# Fitting a minibinder to phosphinothricin N-acetyltransferase

An arginine near the N-terminus of phosphinothricin N-acetyltransferase sits amid aromatic and acidic side chains from our starting design, a 93-residue minibinder. The rest of the site spreads largely across neighboring helices. Structures and binding outcomes here are all computed, not measured.

The target: MSPERRPADIRRATEADMPAVCTIVNHYIETSTVNFRTEPQEPQEWTDDLVRLRERYPWLVAEVDGEVAGIAYAGPWKARNAYDWTAESTVYVSPRHQRTGLGSTLYTHLLKSLEAQGFKSVVAVIGLPNDPSVRMHEALGYAPRGMLRAAGFKHGNWHDVGFWQLDFSLPVPPRPVLPVTEI

The starting binder: VFDSRKFKIFMDFGLEDEDEYDELVAFAEEFFEEYFEGEDISLKLDRIDAEEDGAVILAFEKTSDGDVTDEDLNDLAYFGDDLYDAFEEYKEQ

This is the structural model for those sequences.
């Protein structure tokens, strides 16, 4: 008997998604060291970031059975204009969906958008240890670029932070980055 | 390096030995064929790679011209979840 296939619903994030996103990320803030925040966030912080960033940077959610199950998003790496072609990428999936491929799918959608928009490079910053995240990033084509030892203190211990980078092929000089809606 | 004609899923089944890995590979290949039975899908499950700690990488490759599309990715969005659940049920019987 063939398994019933669910239709995919990976889509651009909306303001209405941010409370669910905030809940997912606060779980990791409270229960782990994979996120270096020490206090939970409010949904409005997520909404403010979404509104500020979504024209230039992709912000995508996955729905499973009508519920937000994950988010992948990008933002600026650094504020100075020479960095305009480098994005920082982030992905979170709800604990129920960890390590079953949803994160890989979300991130691949994000990476396709960033490539089409004309970004040169994508950086992931990973709080360590986090072997599942490291392996997922490397499977998707990110490569390690360095580690800062004891960069953050959380839950009574010092933690390292690592940097992974994925590159796209671009001309010299690069073209201006396209808005998300023009790809 | 990003490869626009390929798509990879990282999954953790907690596999303990080569026999479990071989069982997963056979199950996943059959599950993939059943999952898309009767559909025109432009991706194939090309390879399943084992990692030392029992994790696997499922590698898909575009079978038609062009790059992996958003529609291709949407077709596979829940494949990993569904495979994981089905394999766990299979093992419990």
């Amino acid at each position: 008997m063939s398994p019933e296939r669910r239709p995919a619903d990976i889509r651009r994030a909306t303001e209405a998604d941010m409370p669910a996103v905030c809940t997912i990320v606060n779980h990791y803030i409270e229960t782990s060291t994979v996120n270096f925040r020490t206090e939970p966030q409010e949904p409005q912080e997520w909404t403010d970031d979404l509104v500020r960033l979504r024209e230039r940077y992709p912000w995508l959610v996955a729905e499973v059975d009508g519920e937000v199950a994950g988010i992948a998003y990008a933002g600026p790496w650094k504020a100075r204009n020479a960095y305009d072609w480098t994005a920082e990428s982030t992905v979170y999936v709800s604990p129920r969906h960890q390590r079953t491929g949803l994160g890989s799918t979300l991130y691949t959608h994000l990476l396709k958008s960033l490539e089409a928009q004309g970004f040169k490079s994508v950086v992931a910053v990973i709080g360590l240890p986090n072997d599942p995240s490291v392996r997922m990033h490397e499977a998707l084509g990110y490569a390690p670029r360095g580690m800062l030892r004891a960069a953050g203190f959380k839950h009574g211990n010092w933690h390292d932070v690592g940097f992974w980078q994925l590159d796209f092929s671009l001309p010299v000089p690069p073209r201006p980055v396209l808005p998300v809606t023009e790809i | 390096v990003f490869d626009s004609r390929k798509f990879k899923i990282f999954m953790d089944f907690g596999l303990e030995d080569e026999d479990e890995y071989d069982e997963l590979v056979a199950f996943a290949e059959e599950f993939f064929e059943e999952y898309f039975e009767g559909e025109d899908i432009s991706l194939k499950l090309d390879r399943i790679d084992a990692e030392e700690d029992g994790a696997v990488i499922l590698a898909f490759e575009k079978t038609s011209d062009g790059d992996v599309t958003d529609e291709d990715l949407n077709d596979l969005a829940y494949f990993g979840d569904d495979l994981y659940d089905a394999f766990e049920e299979y093992k419990e019987q």

That arginine is the target's Arg5. Each variant is built on, and compared with, the best design so far: the incumbent. Swaps are always in the binder.

## p.Phe7Met and p.Phe36Trp

Modelling these swaps suggests essentially unchanged binding. On the binder's first strand, Phe7 rests against target Thr105 and Thr108, while Met7 keeps only Thr105. Trp36 covers target Arg5 as phenylalanine does. The starting design remains the incumbent.

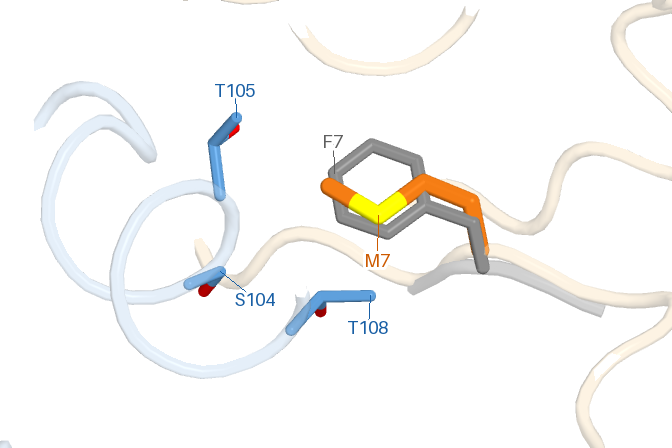
The p.Phe7Met swap beside Ser104, Thr105 and Thr108, with the old side chain gray, the new one orange and target residues blue. Throughout, dashed lines are the polar contacts of just the one model drawn; the text counts only contacts that most of the models share.

## p.Leu73Val and p.Asp82Pro

With these included, the binder is predicted to fall far short of the incumbent. In its second helix, Leu73 nestles against target Thr108, His109 and Lys112, and Asp82 pairs with Arg6. The variant has no reliable pose, but valine's shorter reach and proline's tendency to break helices are both plausible causes.

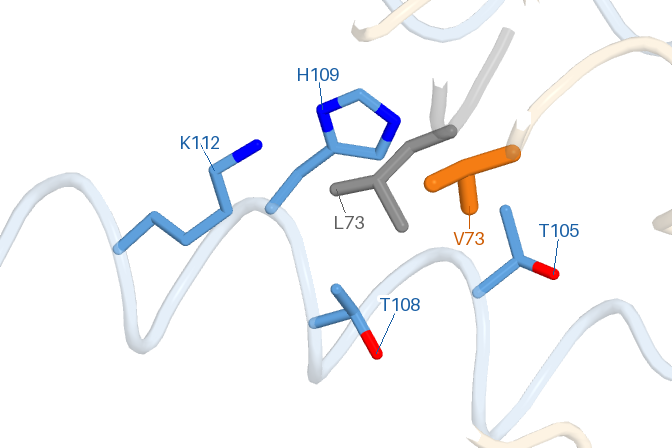
The p.Leu73Val swap near target Thr108, His109 and Lys112.

## p.Ser4Ala, p.Phe31Gly, p.Phe36Tyr and p.Asn74Ser

The binder bearing these swaps is expected to stick less well than the incumbent. Gly31 gives up a ring's packing against target Pro3, and Ser74 trades a hydrogen bond to His109 for a backbone one to Ala8. Positions 4 and 36 keep their contacts. Binder Asp81 gains a salt bridge to target Arg6 but loses hydrogen bonds to His97 and Thr100, so the cost may be spread around.

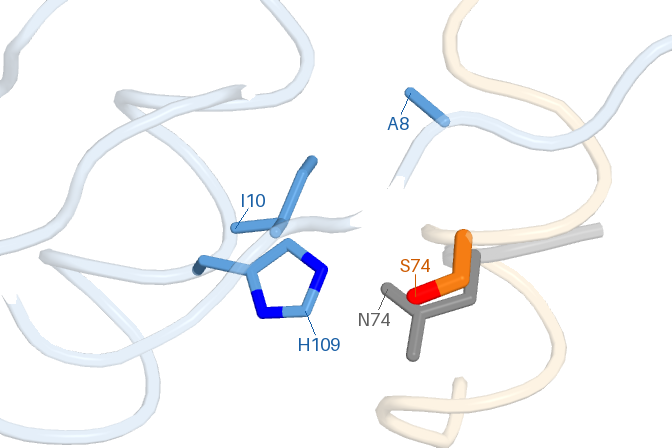
The p.Asn74Ser swap among target Ala8, Ile10 and His109.

## p.Phe7Tyr and p.Phe36Tyr

With this pair, the binder's predicted grip is far worse, and it finds no convincing placement. Each swap adds just a hydroxyl. Since the previous variant still docks with Tyr36, suspicion falls on Tyr7, whose hydroxyl may not fit where phenylalanine meets target Thr105 and Thr108.

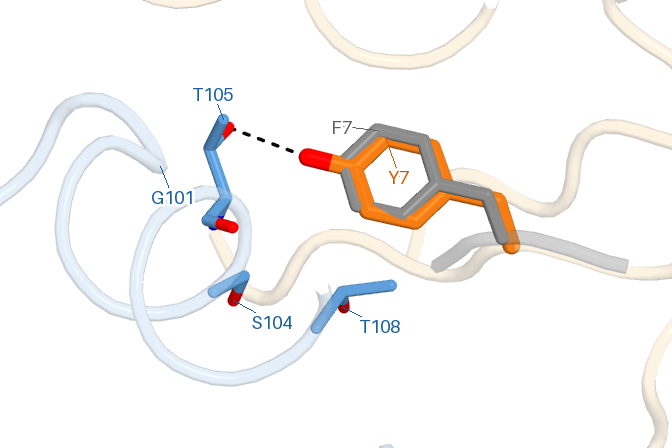
The p.Phe7Tyr swap beside target Ser104, Thr105 and Thr108.

## p.Lys8Gln, p.Tyr35Met, p.Phe36Tyr and p.Asp81Trp

With these applied, binding is presumably much reduced, and the modelled pose becomes uncertain. In the incumbent, Lys8 only grazes the target, Tyr35 and Phe36 lie against target Arg5, and Asp81 hydrogen-bonds to His97 and Thr100. Losing the ring at 35 or the carboxylate at 81 could matter, but neither is isolated.

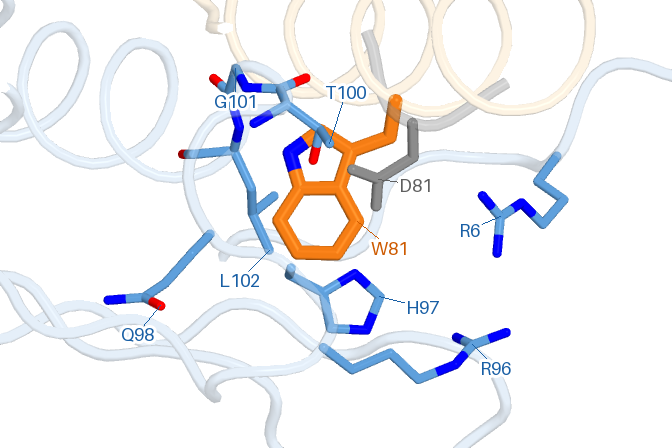
The p.Asp81Trp swap, overlaid on the earlier pose, near target Arg6, His97 and Thr100.

## p.Phe10Gly, p.Glu39Asp, p.Ile57Ser and p.Leu76Ala

The calculations suggest far poorer binding, with no dependable pose. Every side chain shrinks. Gone are the Phe10 ring against target Pro132, Arg135 and Met136, and the Ile57 bulk against Ala139. Asp39 has less reach toward Arg5, while Leu76 hardly meets the target anyway. Stripping away hydrophobic surface probably hurts both interface and fold.

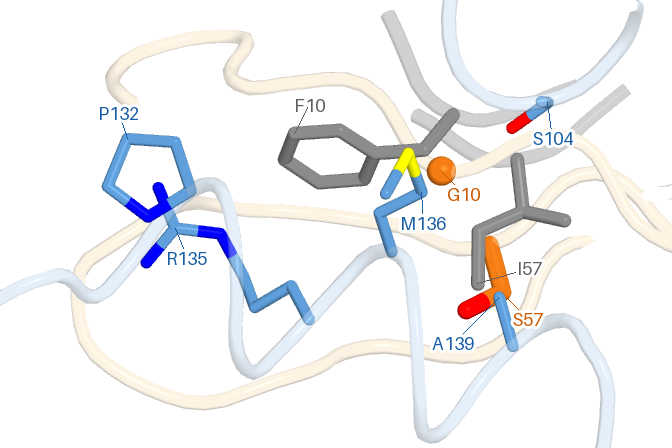
The p.Phe10Gly and p.Ile57Ser swaps facing target Pro132, Arg135, Met136 and Ala139.

## p.Lys8Met, p.Ile9Asn, p.Asp53Ile and p.Tyr78Glu

Carrying these swaps, the binder is expected to trail the incumbent badly, and it cannot be placed with confidence. Lys8 has little contact to lose. However, Ile9 fits against target Gly101 and Ser104, Asp53 pairs with Arg135, and Tyr78 spans Arg6, Pro7, Ala8 and Val64. Reversing the polarity of all these positions may be too much at once.

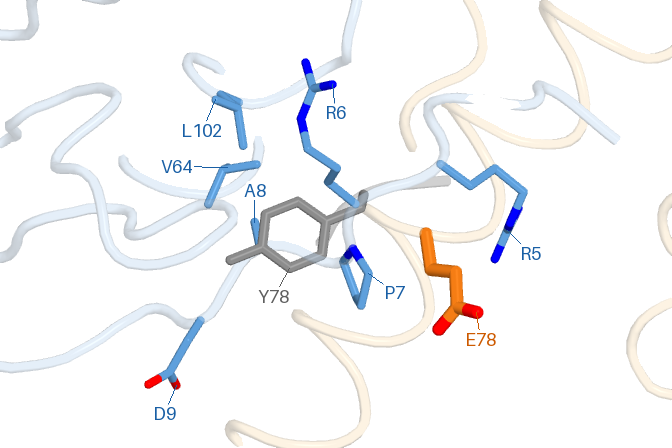
The p.Tyr78Glu swap near target Arg6, Pro7, Ala8 and Val64.

## p.Phe7Leu, p.Asp70Glu, p.Leu73Phe and p.Ala77Val

This binder is predicted to hold on far more weakly than the incumbent, with no trustworthy pose. The original residues at 7, 70 and 73 all meet the target helix running through Thr108, His109 and Lys112, while Ala77 touches target Ala8. Enlarging three residues along one binder helix may crowd a snug fit.

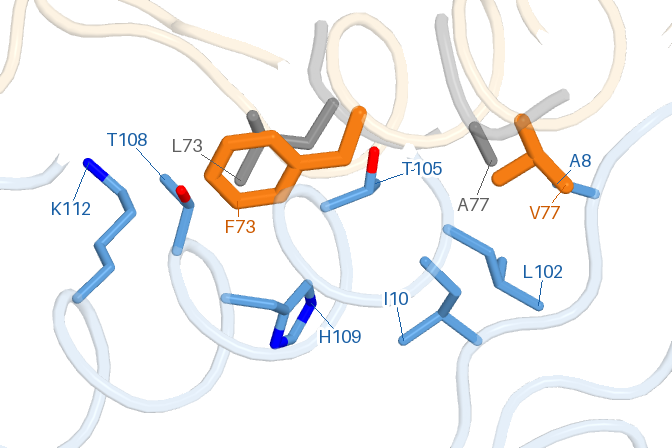
The p.Leu73Phe and p.Ala77Val swaps near target Ala8, Thr108, His109 and Lys112.

## p.Phe7Lys, p.Glu34Arg, p.Glu37Asp and p.Leu73Tyr

With these swaps, the modelled grip is far worse and the binder's position unresolved. Glu34 merely brushes the target's N-terminus, and Glu37 hydrogen-bonds to its Ser2. The likelier trouble is around target Thr108, where a charge replaces Phe7 and a polar ring replaces Leu73. Smaller and larger residues at 73 have both accompanied steep drops, though never alone.

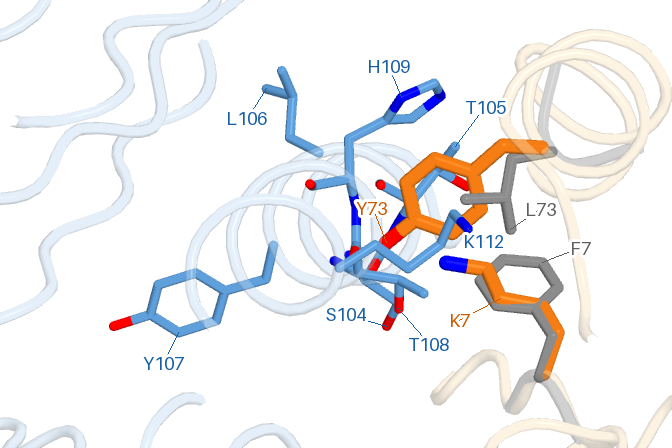
The p.Leu73Tyr and p.Phe7Lys swaps, overlaid on the earlier pose, beside target Thr105, Thr108, His109 and Lys112.

## p.Asp53Glu and p.Asp81Tyr

With both applied, binding is presumably maintained. Glu53 loses the salt bridge to target Arg135 and sits near the like-charged Asp131. Tyr81 keeps a hydrogen bond to His97 and adds packing against Arg6 and Val64, showing that a ring can fit here. Gain and loss may cancel, and the incumbent stays.

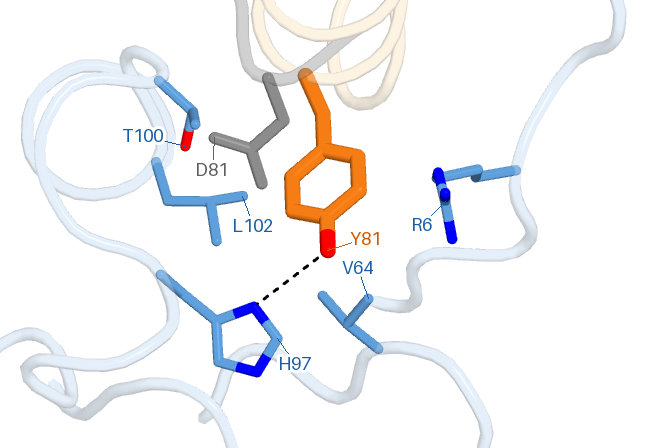
The p.Asp81Tyr swap among target Arg6, Val64, His97 and Thr100.

## p.Phe10Tyr and p.Asp81Glu

Evaluating this pair suggests better binding. Tyr10 preserves the ring's contacts with target Pro132, Arg135 and Met136, and the backbone hydrogen bond to Ser104. The longer Glu81 forms a salt bridge with Arg6 while staying against Thr100. Its reach may help, though the credit cannot be divided. Both swaps enter the new incumbent.

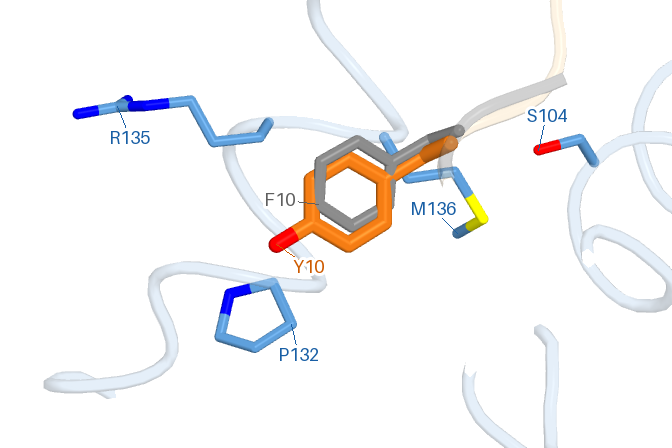
The p.Phe10Tyr swap beside target Ser104, Pro132, Arg135 and Met136.

## p.Ala26Ser, p.Glu34Asp, p.Lys44Ser and p.Tyr78Arg

With these included, the binder is predicted to outbind the incumbent by a wide margin. Arg78 gives up tyrosine's broad packing and instead rests on target Ala8, hydrogen-bonding to its backbone. Asp34 lets go of target Ser2, and positions 26 and 44 make no lasting contact.

Nearby, binder Asn74 switches from target His109 to the backbone of Ile10, and binder Ala77 meets Thr105. The second helix may be seating better, although the contacts don't fully explain so large a gain. All four swaps carry forward.

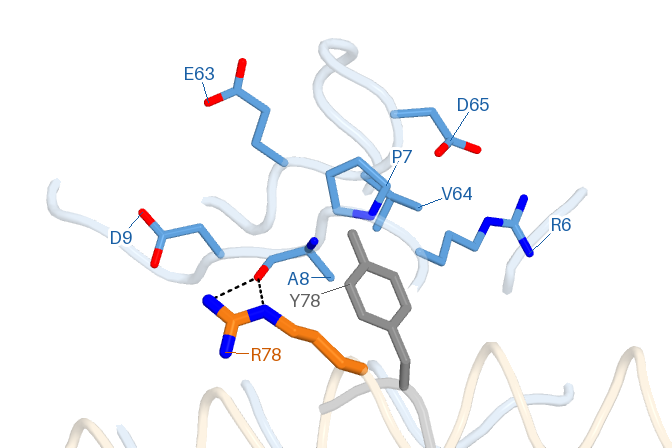
The p.Tyr78Arg swap near target Arg6, Pro7, Ala8, Glu63 and Val64.

## p.Ile9Met and p.Glu23Ala

The binder bearing these swaps is expected to stick better than the incumbent. Ile9 by now touches only target Ser104, and flexible Met9 also reaches Gly101, perhaps filling the space that glycine leaves open. Position 23 has no steady target contact but could act indirectly. The gain comes despite binder Asp70 losing its salt bridge to target Lys112. Both swaps are kept.

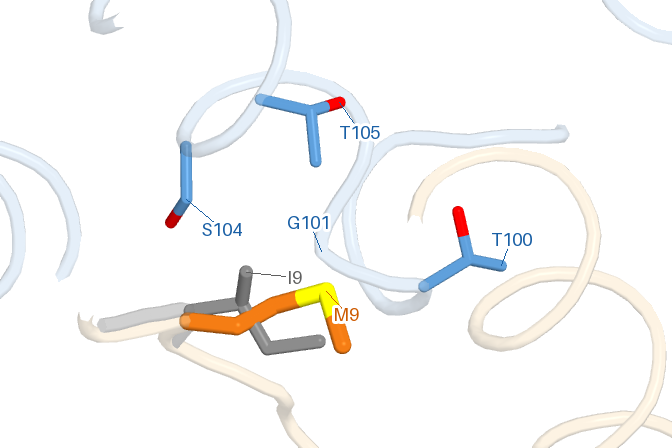
The p.Ile9Met swap beside target Gly101 and Ser104.

## p.Asp12Tyr, p.Glu39Arg, p.Glu81Lys and p.Asp82Ser

With these swaps, the predicted grip is far worse, and no credible pose emerges. Four acids disappear: Asp12 beside target Arg99, Glu39 paired with Arg5, Glu81 paired with Arg6, and Asp82 skimming the latter two arginines. Positive charges at 39 and 81 probably turn attraction into repulsion.

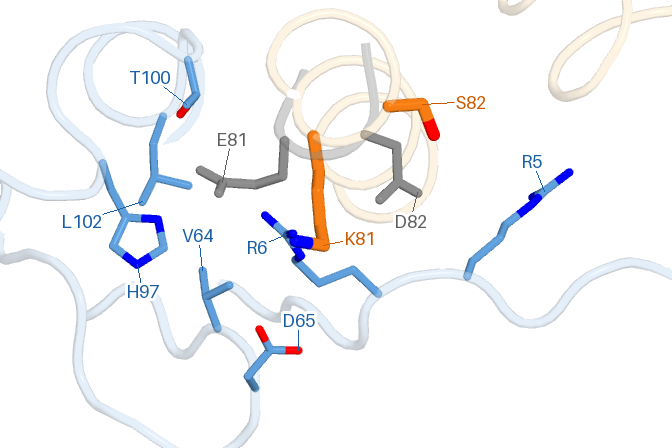
The p.Glu81Lys and p.Asp82Ser swaps, overlaid on the earlier pose, near target Arg5, Arg6, His97 and Thr100.

## p.Val1Asp and p.Asp85Trp

With these applied, binding is presumably about the same. Position 1 loses a faint contact with target Gly141, and Trp85 just brushes Arg96 and Thr100. Both Asp85 and Glu81 lose their salt bridges to target Arg6, which suggests that those pairings are not essential. The incumbent stands.

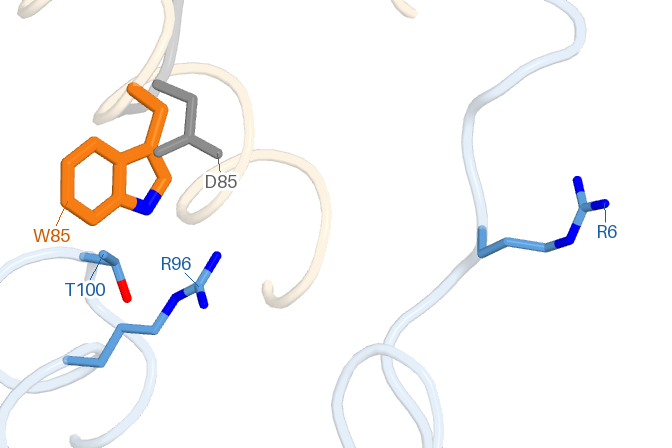
The p.Asp85Trp swap near target Arg6, Arg96 and Thr100.

## What this target wants

The best design overall carries p.Ile9Met, p.Phe10Tyr, p.Glu23Ala, p.Ala26Ser, p.Glu34Asp, p.Lys44Ser, p.Tyr78Arg and p.Asp81Glu. It is predicted to bind far better than the starting design, with a confidently modelled interface.

Its sequence: VFDSRKFKMYMDFGLEDEDEYDALVSFAEEFFEDYFEGEDISLSLDRIDAEEDGAVILAFEKTSDGDVTDEDLNDLARFGEDLYDAFEEYKEQ

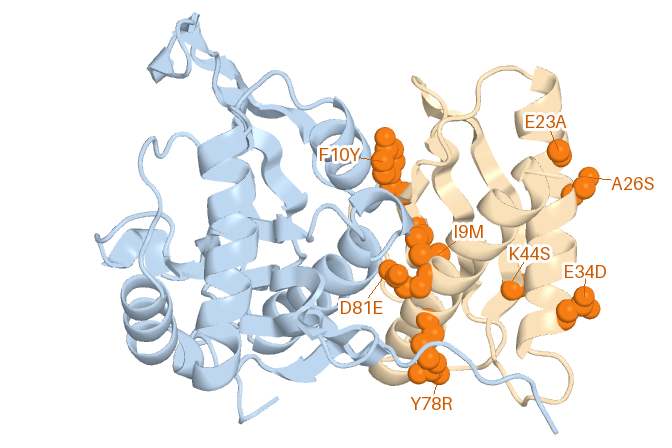
The final complex, with the target pale blue, the binder pale orange and side chains changed from the start as orange spheres.

The predictions favor hydrophobic side chains against the target's helices: phenylalanine at binder position 7 (methionine is tolerated) and leucine at 73 around target Thr108, methionine at 9 over Gly101, and an aromatic ring at 10 against Pro132, Arg135 and Met136. Binder Phe2 and Ile57 extend that packing.

Toward the target's N-terminus, they favor Tyr35 and Glu39 by target Arg5, Glu81 by Arg6, and Arg78 against Ala8. Several individual salt bridges appear dispensable.

The predictions argue against polar residues at 7, resizing Leu73, stripping the side chain at 10, proline in the second helix, and positive charges at 39 and 81. Because every variant combines swaps, each of these preferences remains an inference.